Engineer: A tyrosine on the target, dihydrofolate reductase from Enterobacterales, meets all three helices of our 71-residue minibinder.

The target sequence is: MFMIAAVAKNGAIGKGNQLPWRSKEDLQIFKRMTTGKIVVMGRKTAESLGKPLPDRANVVISRDATRVPVGFSHMRGMSDVAKLSVYSNCEVAIIGGADIYRLALPYANRVYLTHLDIEVPDADTFFPMEEMAAANLIPLETLVVQEETETTPAFKQVVYGDKEWIA

The starting binder is: QEEEEEENEDEMRIVRTILEILGIQIAIAIARFAENGPDPDDARDVRRAIRRFLDFLESEEFQEIIRRFQQ

Computed backbone of the complex, before any changes:
């Protein structure tokens, strides 16, 4: 089970239920890393997508089974997702939002963060950076370095994990 | 009694959802294989998806639930 997110400076991931940036190159990384896998998200993220991501099994975590969008599978909590990960032997990607990232931290083996070189001064939603550090998930490697272009801010993708899991 | 019944219902719900998701993974793998033509990597992905489904059906967790349902 891994987490994947894009963050601005200071850990910002959203403003008014929207992404405050666009990056074609980061979206391509996200697609490459999650295609053919199980993606898990909260209800707000699922509603923001409008329809399930293609070529992936889409799972919504919600306490209320009657609010599951069409085309999504439903689970009640992260403990169910942990069972799914173990029993299926499929790779599970946690794709947000902030509350779901926070719930998933005790279960995640790896966290992939794209650090966008932008500021979002009025951001209202943040990746749980302090909780990730408290869980001993430390930067292991910079996987991608991307210069600013017409289609993206500059960014670095960094994988975080427990250094004992490198072996 | 009520606690045991509720726990059994939760287990059945989780099992149904896992079967649904594994079935979706098989369908995705088959669609990709059919779309791309005879690619060994796509064929391996279909085979792997089916193996995961079968492994779950043979798992102790699934077999335990089937035993309870037959009572």
């Amino acid at each position: 089970m891994f987490m994947i997110a894009a963050v601005a400076k200071n850990g910002a991931i959203g403003k008014g239920n929207q992404l405050p940036w666009r990056s074609k190159e980061d979206l391509q990384i996200f697609k490459r890393m999650t295609t053919g896998k199980i993606v898990v998200m909260g209800r707000k993220t699922a509603e923001s997508l409008g329809k399930p991501l293609p070529d992936r099994a889409n799972v919504v975590i919600s306490r209320d089974a009657t609010r599951v969008p069409v085309g999504f599978s439903h689970m009640r909590g992260m403990s169910d997702v942990a069972k799914l990960s173990v029993y299926s032997n499929c790779e599970v990607a946690i794709i947000g939002g902030a509350d779901i990232y926070r719930l998933a931290l005790p279960y995640a083996n790896r966290v992939y963060l794209t650090h966008l070189d932008i500021e979002v001064p009025d951001a209202d939603t943040f990746f749980p950076m302090e909780e990730m550090a408290a869980a001993n998930l430390i930067p292991l490697e910079t996987l991608v370095v991307q210069e600013e272009t017409e289609t993206t801010p500059a960014f670095k993708q960094v994988v975080y994990g427990d250094k004992e899991w490198i072996a | 009694q009520e606690e045991e019944e509720e726990e059994n219902e939760d287990e059945m719900r989780i099992v149904r959802t896992i079967l649904e998701i594994l079935g979706i993974q098989i369908a995705i793998a088959i669609a990709r294989f059919a779309e791309n033509g005879p690619d060994p990597d796509d064929a391996r992905d279909v085979r792997r998806a089916i193996r995961r489904f079968l492994d779950f059906l043979e798992s102790e967790e699934f077999q335990e639930i089937i035993r309870r349902f037959q009572q």

Analyst: That is the target's Y87. The site spans its helix, neighboring strands and several loops, and the binder faces it mostly with helix 1. Every structure and outcome here is computed, with no experiment behind it.

Engineer: In helix 1, I18 rests on the target's L84 and Y87, and I24 on its A57. Do the swaps I18F and I24V strengthen binding?

Analyst: No, predicted binding gets much weaker, and no reliable pose emerges. The phenylalanine may crowd the target helix, or the valine may fall short, but the two effects can't be separated.

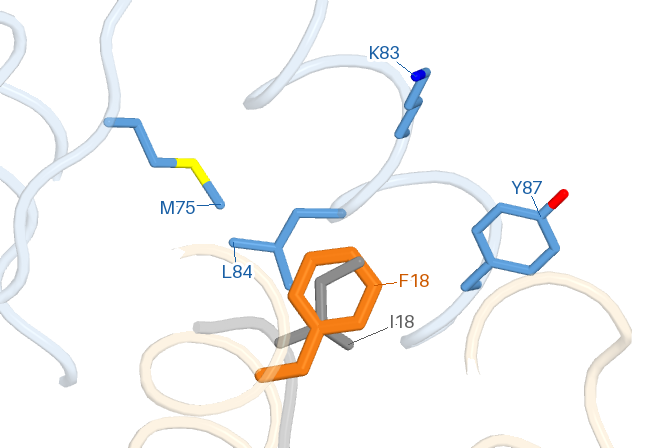
I18F near the target's L84 and Y87, with the old side chain gray, the new one orange and target residues blue. Throughout, dashed lines are the polar contacts of just the one model drawn; the text counts only contacts that most of the models share.

Engineer: D10 forms a salt bridge with the target's R76. R13 lies against that same positive residue while pairing with the target's D80, and E61 in helix 3 touches its Y87. Do D10I, R13E and E61F make a better binder?

Analyst: No, it's predicted to be about the same. E13 takes over the bridge to R76, I10 only grazes that residue, and F61 stays on Y87. Relieving the repulsion may just offset the lost pairing with D80.

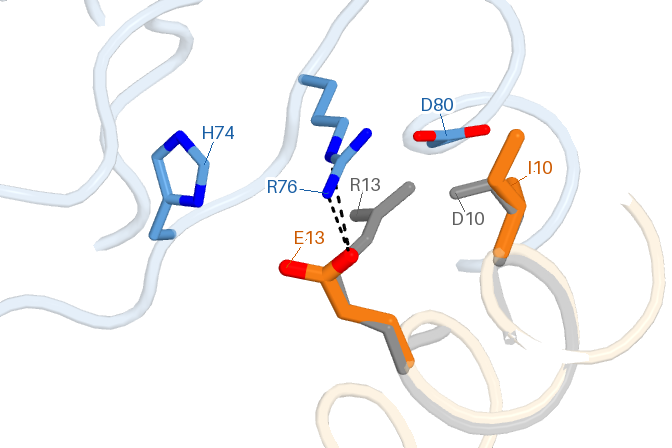
R13E and D10I with the target's H74, R76 and D80.

Engineer: I28 leans on the target's D55 and R56, while A31 makes no lasting contact. If the binder carried I28L and A31R, would binding get stronger?

Analyst: No, modelled binding stays about the same. Leucine covers the same loop residues, and R31 finds no steady partner, so the interface hardly changes.

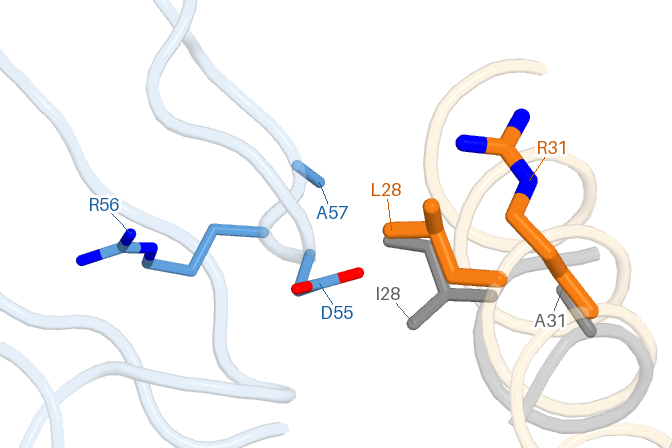
I28L and A31R beside the target's D55, R56 and A57.

Engineer: T17 touches the target's M75, I21 sits on its I38, V59, S73 and L84, and E61 meets its Y87. Do T17I, I21V and E61F make the binder stickier?

Analyst: Yes, it's predicted to be stickier, and this candidate becomes the parent sequence, the design we build on. The pose shifts. I17 takes over the largely hydrophobic patch that I21 held, along with M75. V21 moves onto the target's K37, I38, A57 and C90, and F61 lies on Y87. Elsewhere, the binder's E6 pairs with the target's R76, while E20 loses its hydrogen bond to the target's S73. Replacing a polar threonine plausibly suits that greasy patch, though no swap earns the credit alone.

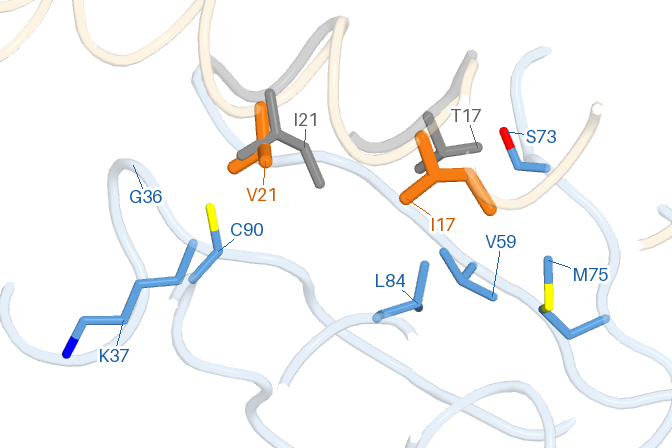
I21V and T17I with the target's K37, V59, M75, L84 and C90, the old binder overlaid on the new pose.

Engineer: V21 now nestles among the target's K37, I38, A57 and C90, and I28 touches its D55. Do V21R and I28P strengthen binding?

Analyst: No, computed binding gets far weaker. R21 keeps only I38, and P28 has no stable contact. Arginine probably fits poorly in a mostly nonpolar spot beside a lysine, and proline may distort helix 1.

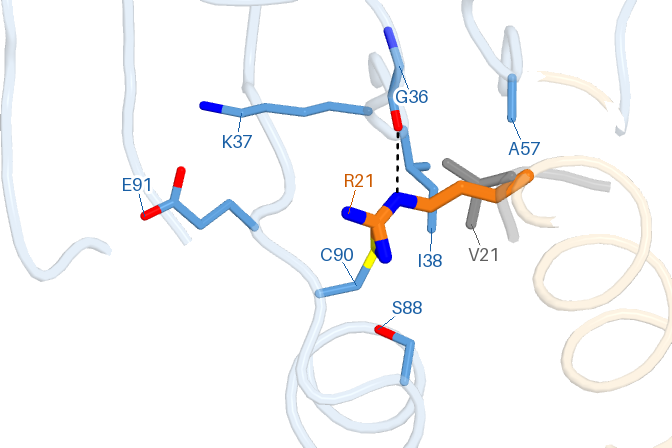
V21R with the target's K37, I38, A57 and C90.

Engineer: D10 sits near the like-charged D80 of the target. Q25 hydrogen-bonds to the target's G36 backbone, and F56 in helix 2 brushes its Y87. Do D10T, Q25H and F56I make a better binder?

Analyst: No, the prediction is a much worse one. T10 hydrogen-bonds to the target's R76 and touches D80, but H25 loses the backbone bond, and I17 slips off the target's M75. I56 still only brushes Y87. Those losses may contribute, as might altered packing within the binder, but the cause isn't isolated.

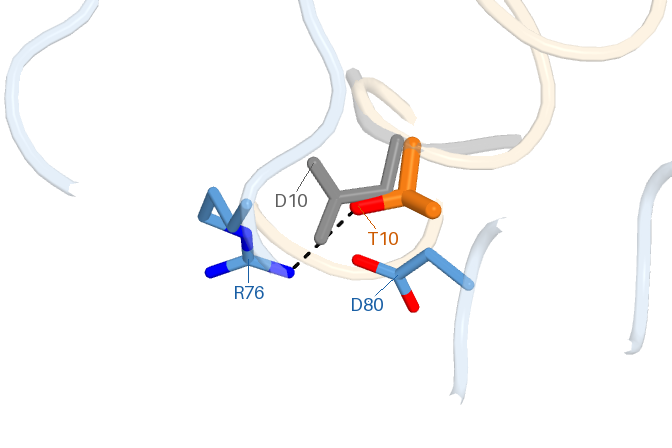
D10T with the target's R76 and D80.

Engineer: The parent sequence still has D10 near the target's D80, and R13 skims its H74, M75 and R76. With D10I and R13E, would binding get stronger?

Analyst: Yes, it's expected to get stronger, and both swaps are kept. I10 lies against R76 and D80, and E13 against M75. The likely benefit is removing an acid from beside an acid, and a base from beside a base. This pair accompanied no gain earlier, when the pose was different and D10 and R13 each had a salt bridge to lose.

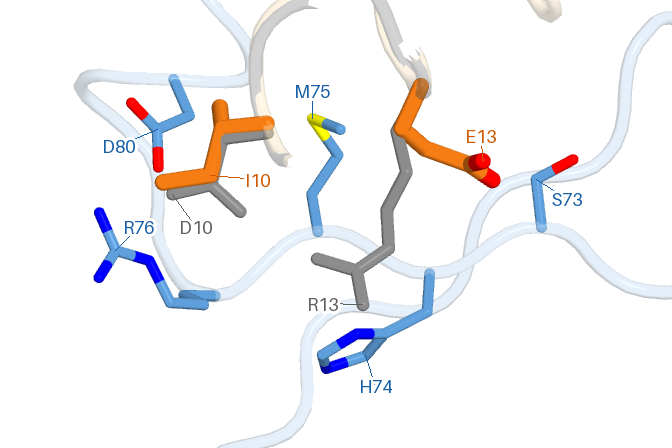
D10I and R13E with the target's M75, R76 and D80.

Engineer: I10 rests on the target's R76 and D80, and I17 covers its I38, V59, S73, M75 and L84. Do I10K and I17W make it stickier?

Analyst: No, it's predicted to be far less sticky, with no dependable pose. Tryptophan is probably too big for the space isoleucine fills, and lysine could be repelled by R76.

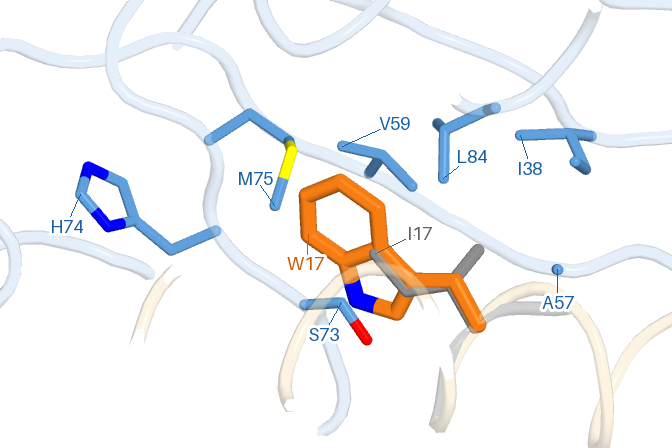
I17W near the target's I38, V59, M75 and L84, with the variant overlaid on the earlier pose.

Engineer: E20 touches the target's A57, and I24 its D55 and R56. Do E20W and I24R strengthen binding?

Analyst: No, modelled binding gets weaker. W20 spreads across the target's G36, D55, R56 and A57, while R24 meets G36. The binder's E7 gains a salt bridge to the target's R76, but I17 loses the target's V59 and M75, and V21 loses A57. Added bulk at the edge seems to cost packing at the center.

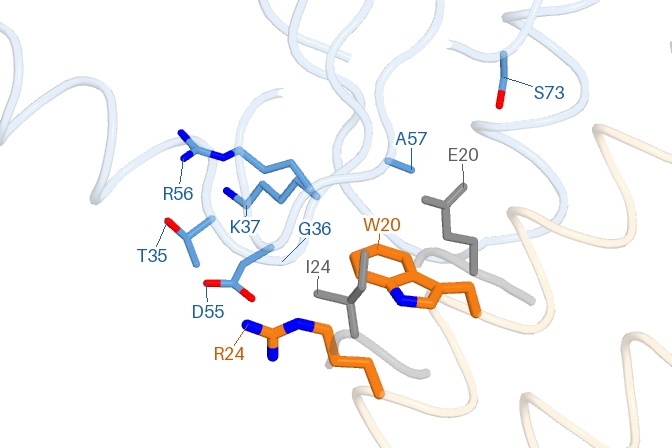
E20W and I24R with the target's G36, D55, R56 and A57.

Engineer: M12 has no regular contact with the target, and Q25 bonds to its G36 backbone. Do M12I and Q25N make a better binder?

Analyst: No, it's computed to be about as good. I12 also stays out of the interface, and the shorter amide of N25 keeps the hydrogen bond, which probably explains the tie.

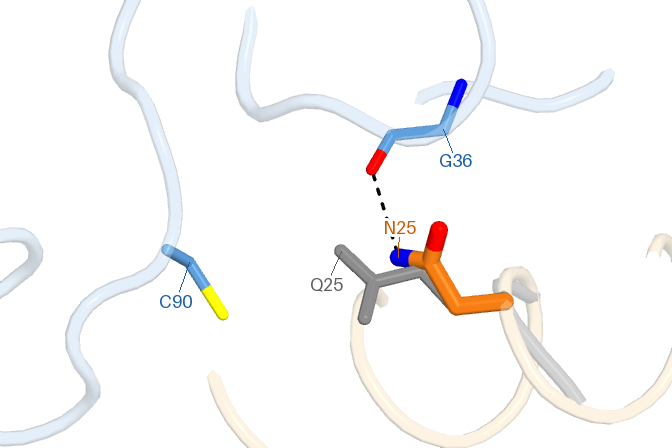
Q25N with the target's G36 and C90.

Engineer: Q1, at the binder's tip, has no steady partner, and E20 lies on the target's A57. If it carried Q1S and E20T, would binding get stronger?

Analyst: No, predicted binding stays about the same. S1 remains free and T20 hardly reaches A57, which suggests that contact contributes little.

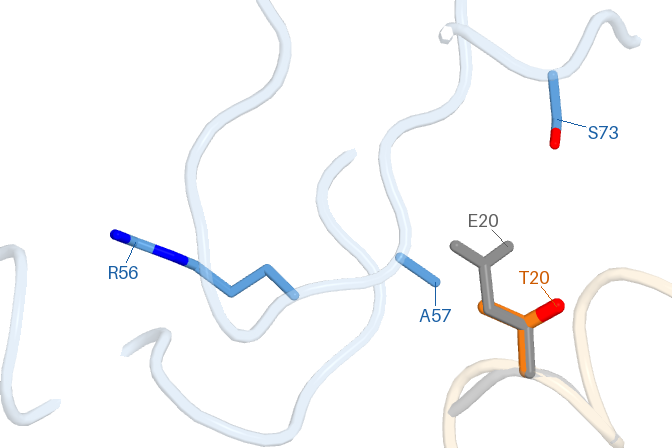
E20T with the target's R56, A57 and S73.

Engineer: E4 makes no lasting contact, while V21 sits on the target's K37, I38, A57 and C90. Do E4A and V21M make it stickier?

Analyst: No, it's modelled as about equally sticky. A4 stays clear. M21 keeps K37 and I38 but trades A57 and C90 for the target's S88. The binder's Q25 gains a hydrogen bond to the target's E91, while L22 leaves C90. A flexible nonpolar side chain apparently fits here, with gains and losses balancing.

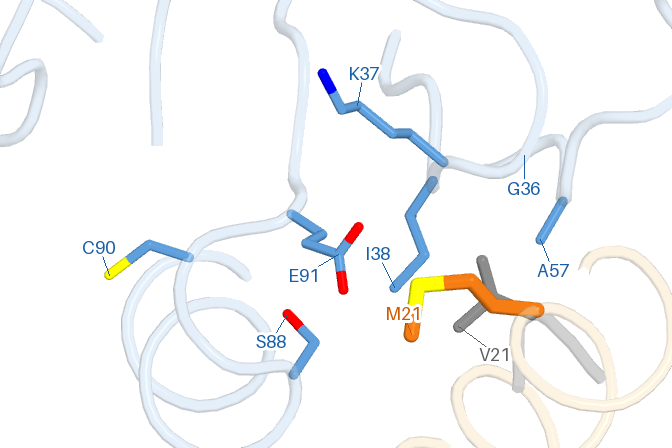
V21M with the target's K37, I38, A57, S88 and C90.

Engineer: Q25 has its bond to the target's G36, and I28 only skims the target's T35, G36 and D55. Do Q25G and I28L strengthen binding?

Analyst: No, binding is expected to stay about the same. G25 loses contact, while L28 settles on D55. Either the hydrogen bond is dispensable or leucine makes up for it. So losing that bond may not explain the earlier drop in the Q25H candidate.

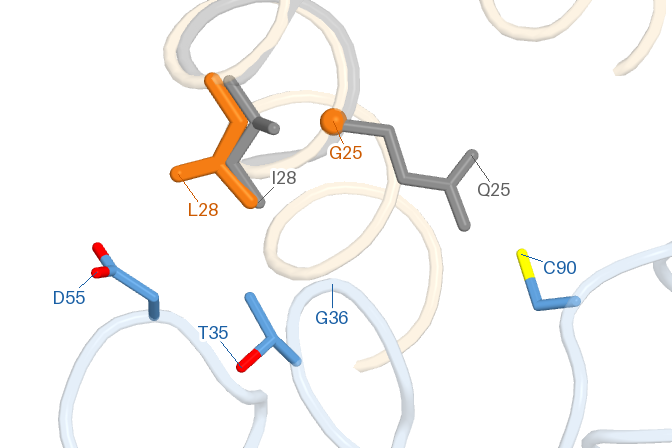
I28L and Q25G with the target's T35, G36 and D55.

Engineer: I18 lies against the target's L84, Y87 and S88, and A31 has no steady partner. Do I18T and A31R make a better binder?

Analyst: Yes, by the prediction they do, and both join the parent sequence. T18 touches just S88, and R31 forms a salt bridge with the target's D55. The binder's I14 also gains Y87, and I28 gains D55. A smaller residue at 18 may let the helix settle while arginine secures its far end. R31 found no partner in the starting design, so its value probably depends on the surrounding swaps.

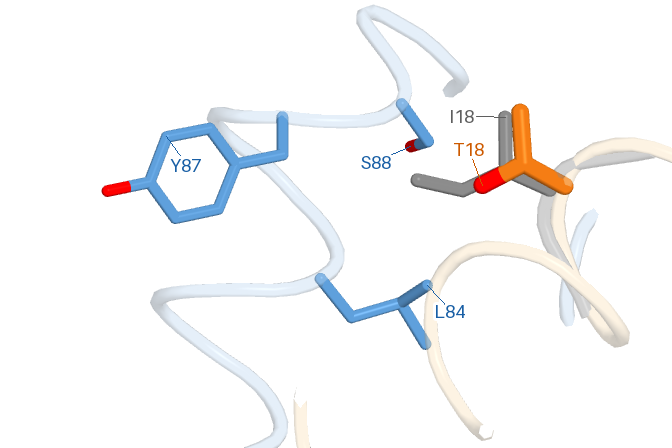
I18T with the target's L84, Y87 and S88.

Engineer: I10 touches the target's D80, V21 its K37, I38, A57 and C90, and I24 its D55 and R56. With I10Y, V21F and I24Y, would binding get stronger?

Analyst: No, it's predicted to weaken sharply. Y10 moves to the target's H74, M75 and R76, with a hydrogen bond to H74. F21 keeps valine's partners and adds the target's G36, Y24 retains only R56, and the binder's L22 leaves C90. These contacts don't readily explain so large a drop, though rigid rings may keep the helix from seating well.

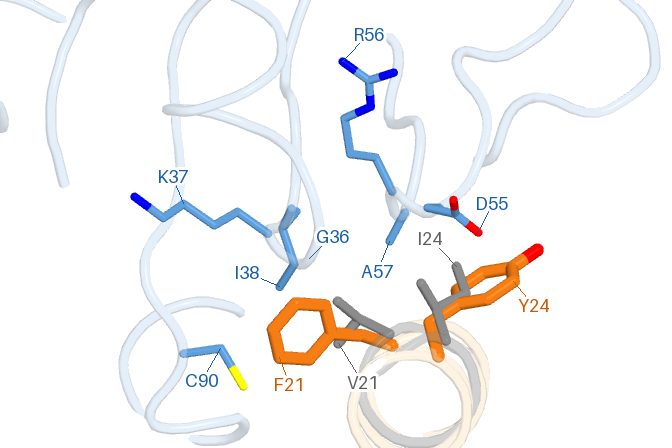
V21F and I24Y with the target's K37, I38, R56, A57 and C90.

Engineer: E13 grazes the target's S73 and H74, and I24 rests on its D55 and R56. Do E13H and I24N make it stickier?

Analyst: No, it's computed to be much less sticky. H13 hydrogen-bonds to the H74 backbone, but N24 scarcely reaches the loop. On the target helix, the binder's E7 loses its salt bridge with K83, I10 leaves D80 and I14 leaves L84. Helix 1 appears to sit differently, and new contacts at T18, L22 and Q25 don't compensate.

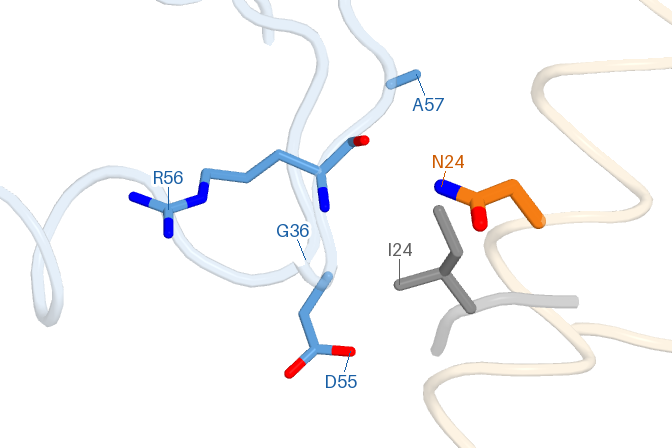
I24N with the target's D55, R56 and A57.

Engineer: Which design comes out best overall?

Analyst: The one carrying D10I, R13E, T17I, I18T, I21V, A31R and E61F. Its predicted binding is far better than the start's, and its modelled interface is confident.

Its sequence is: QEEEEEENEIEMEIVRITLEVLGIQIAIAIRRFAENGPDPDDARDVRRAIRRFLDFLESEFFQEIIRRFQQ

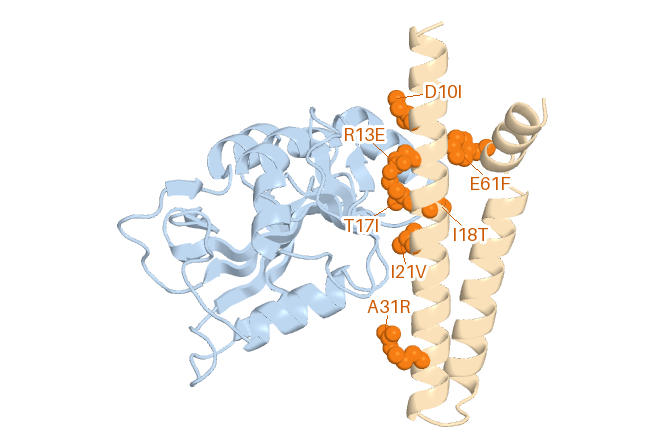
The final complex, with the target pale blue, the binder pale orange and side chains that differ from the start as orange spheres.

Engineer: What does this target want from a binder?

Analyst: The predictions favor a helix with moderately sized nonpolar side chains along its center. Isoleucine at 17 covers the target's I38, V59, M75 and L84, and I14 lies on its K83, L84 and Y87. Valine or methionine at 21 meets the target's K37 and I38. Isoleucine at 24 rests on the target's D55 and R56, and every candidate replacing it fares worse, though always alongside other swaps.

Around that center, they favor a small threonine at 18, isoleucine at 10 with glutamate at 13, and complementary charges at the ends: E7 for the target's K83 and R31 for its D55. From the other helices, R52 bonds to the target's N89 backbone and F61 lies on its Y87. Positions 20 and 25 tolerate some smaller residues.

They argue against like charges beside the target's R76 and D80, proline within helix 1, arginine at 21, and large aromatics along helix 1's contact face, although each of those warnings rests on combined swaps.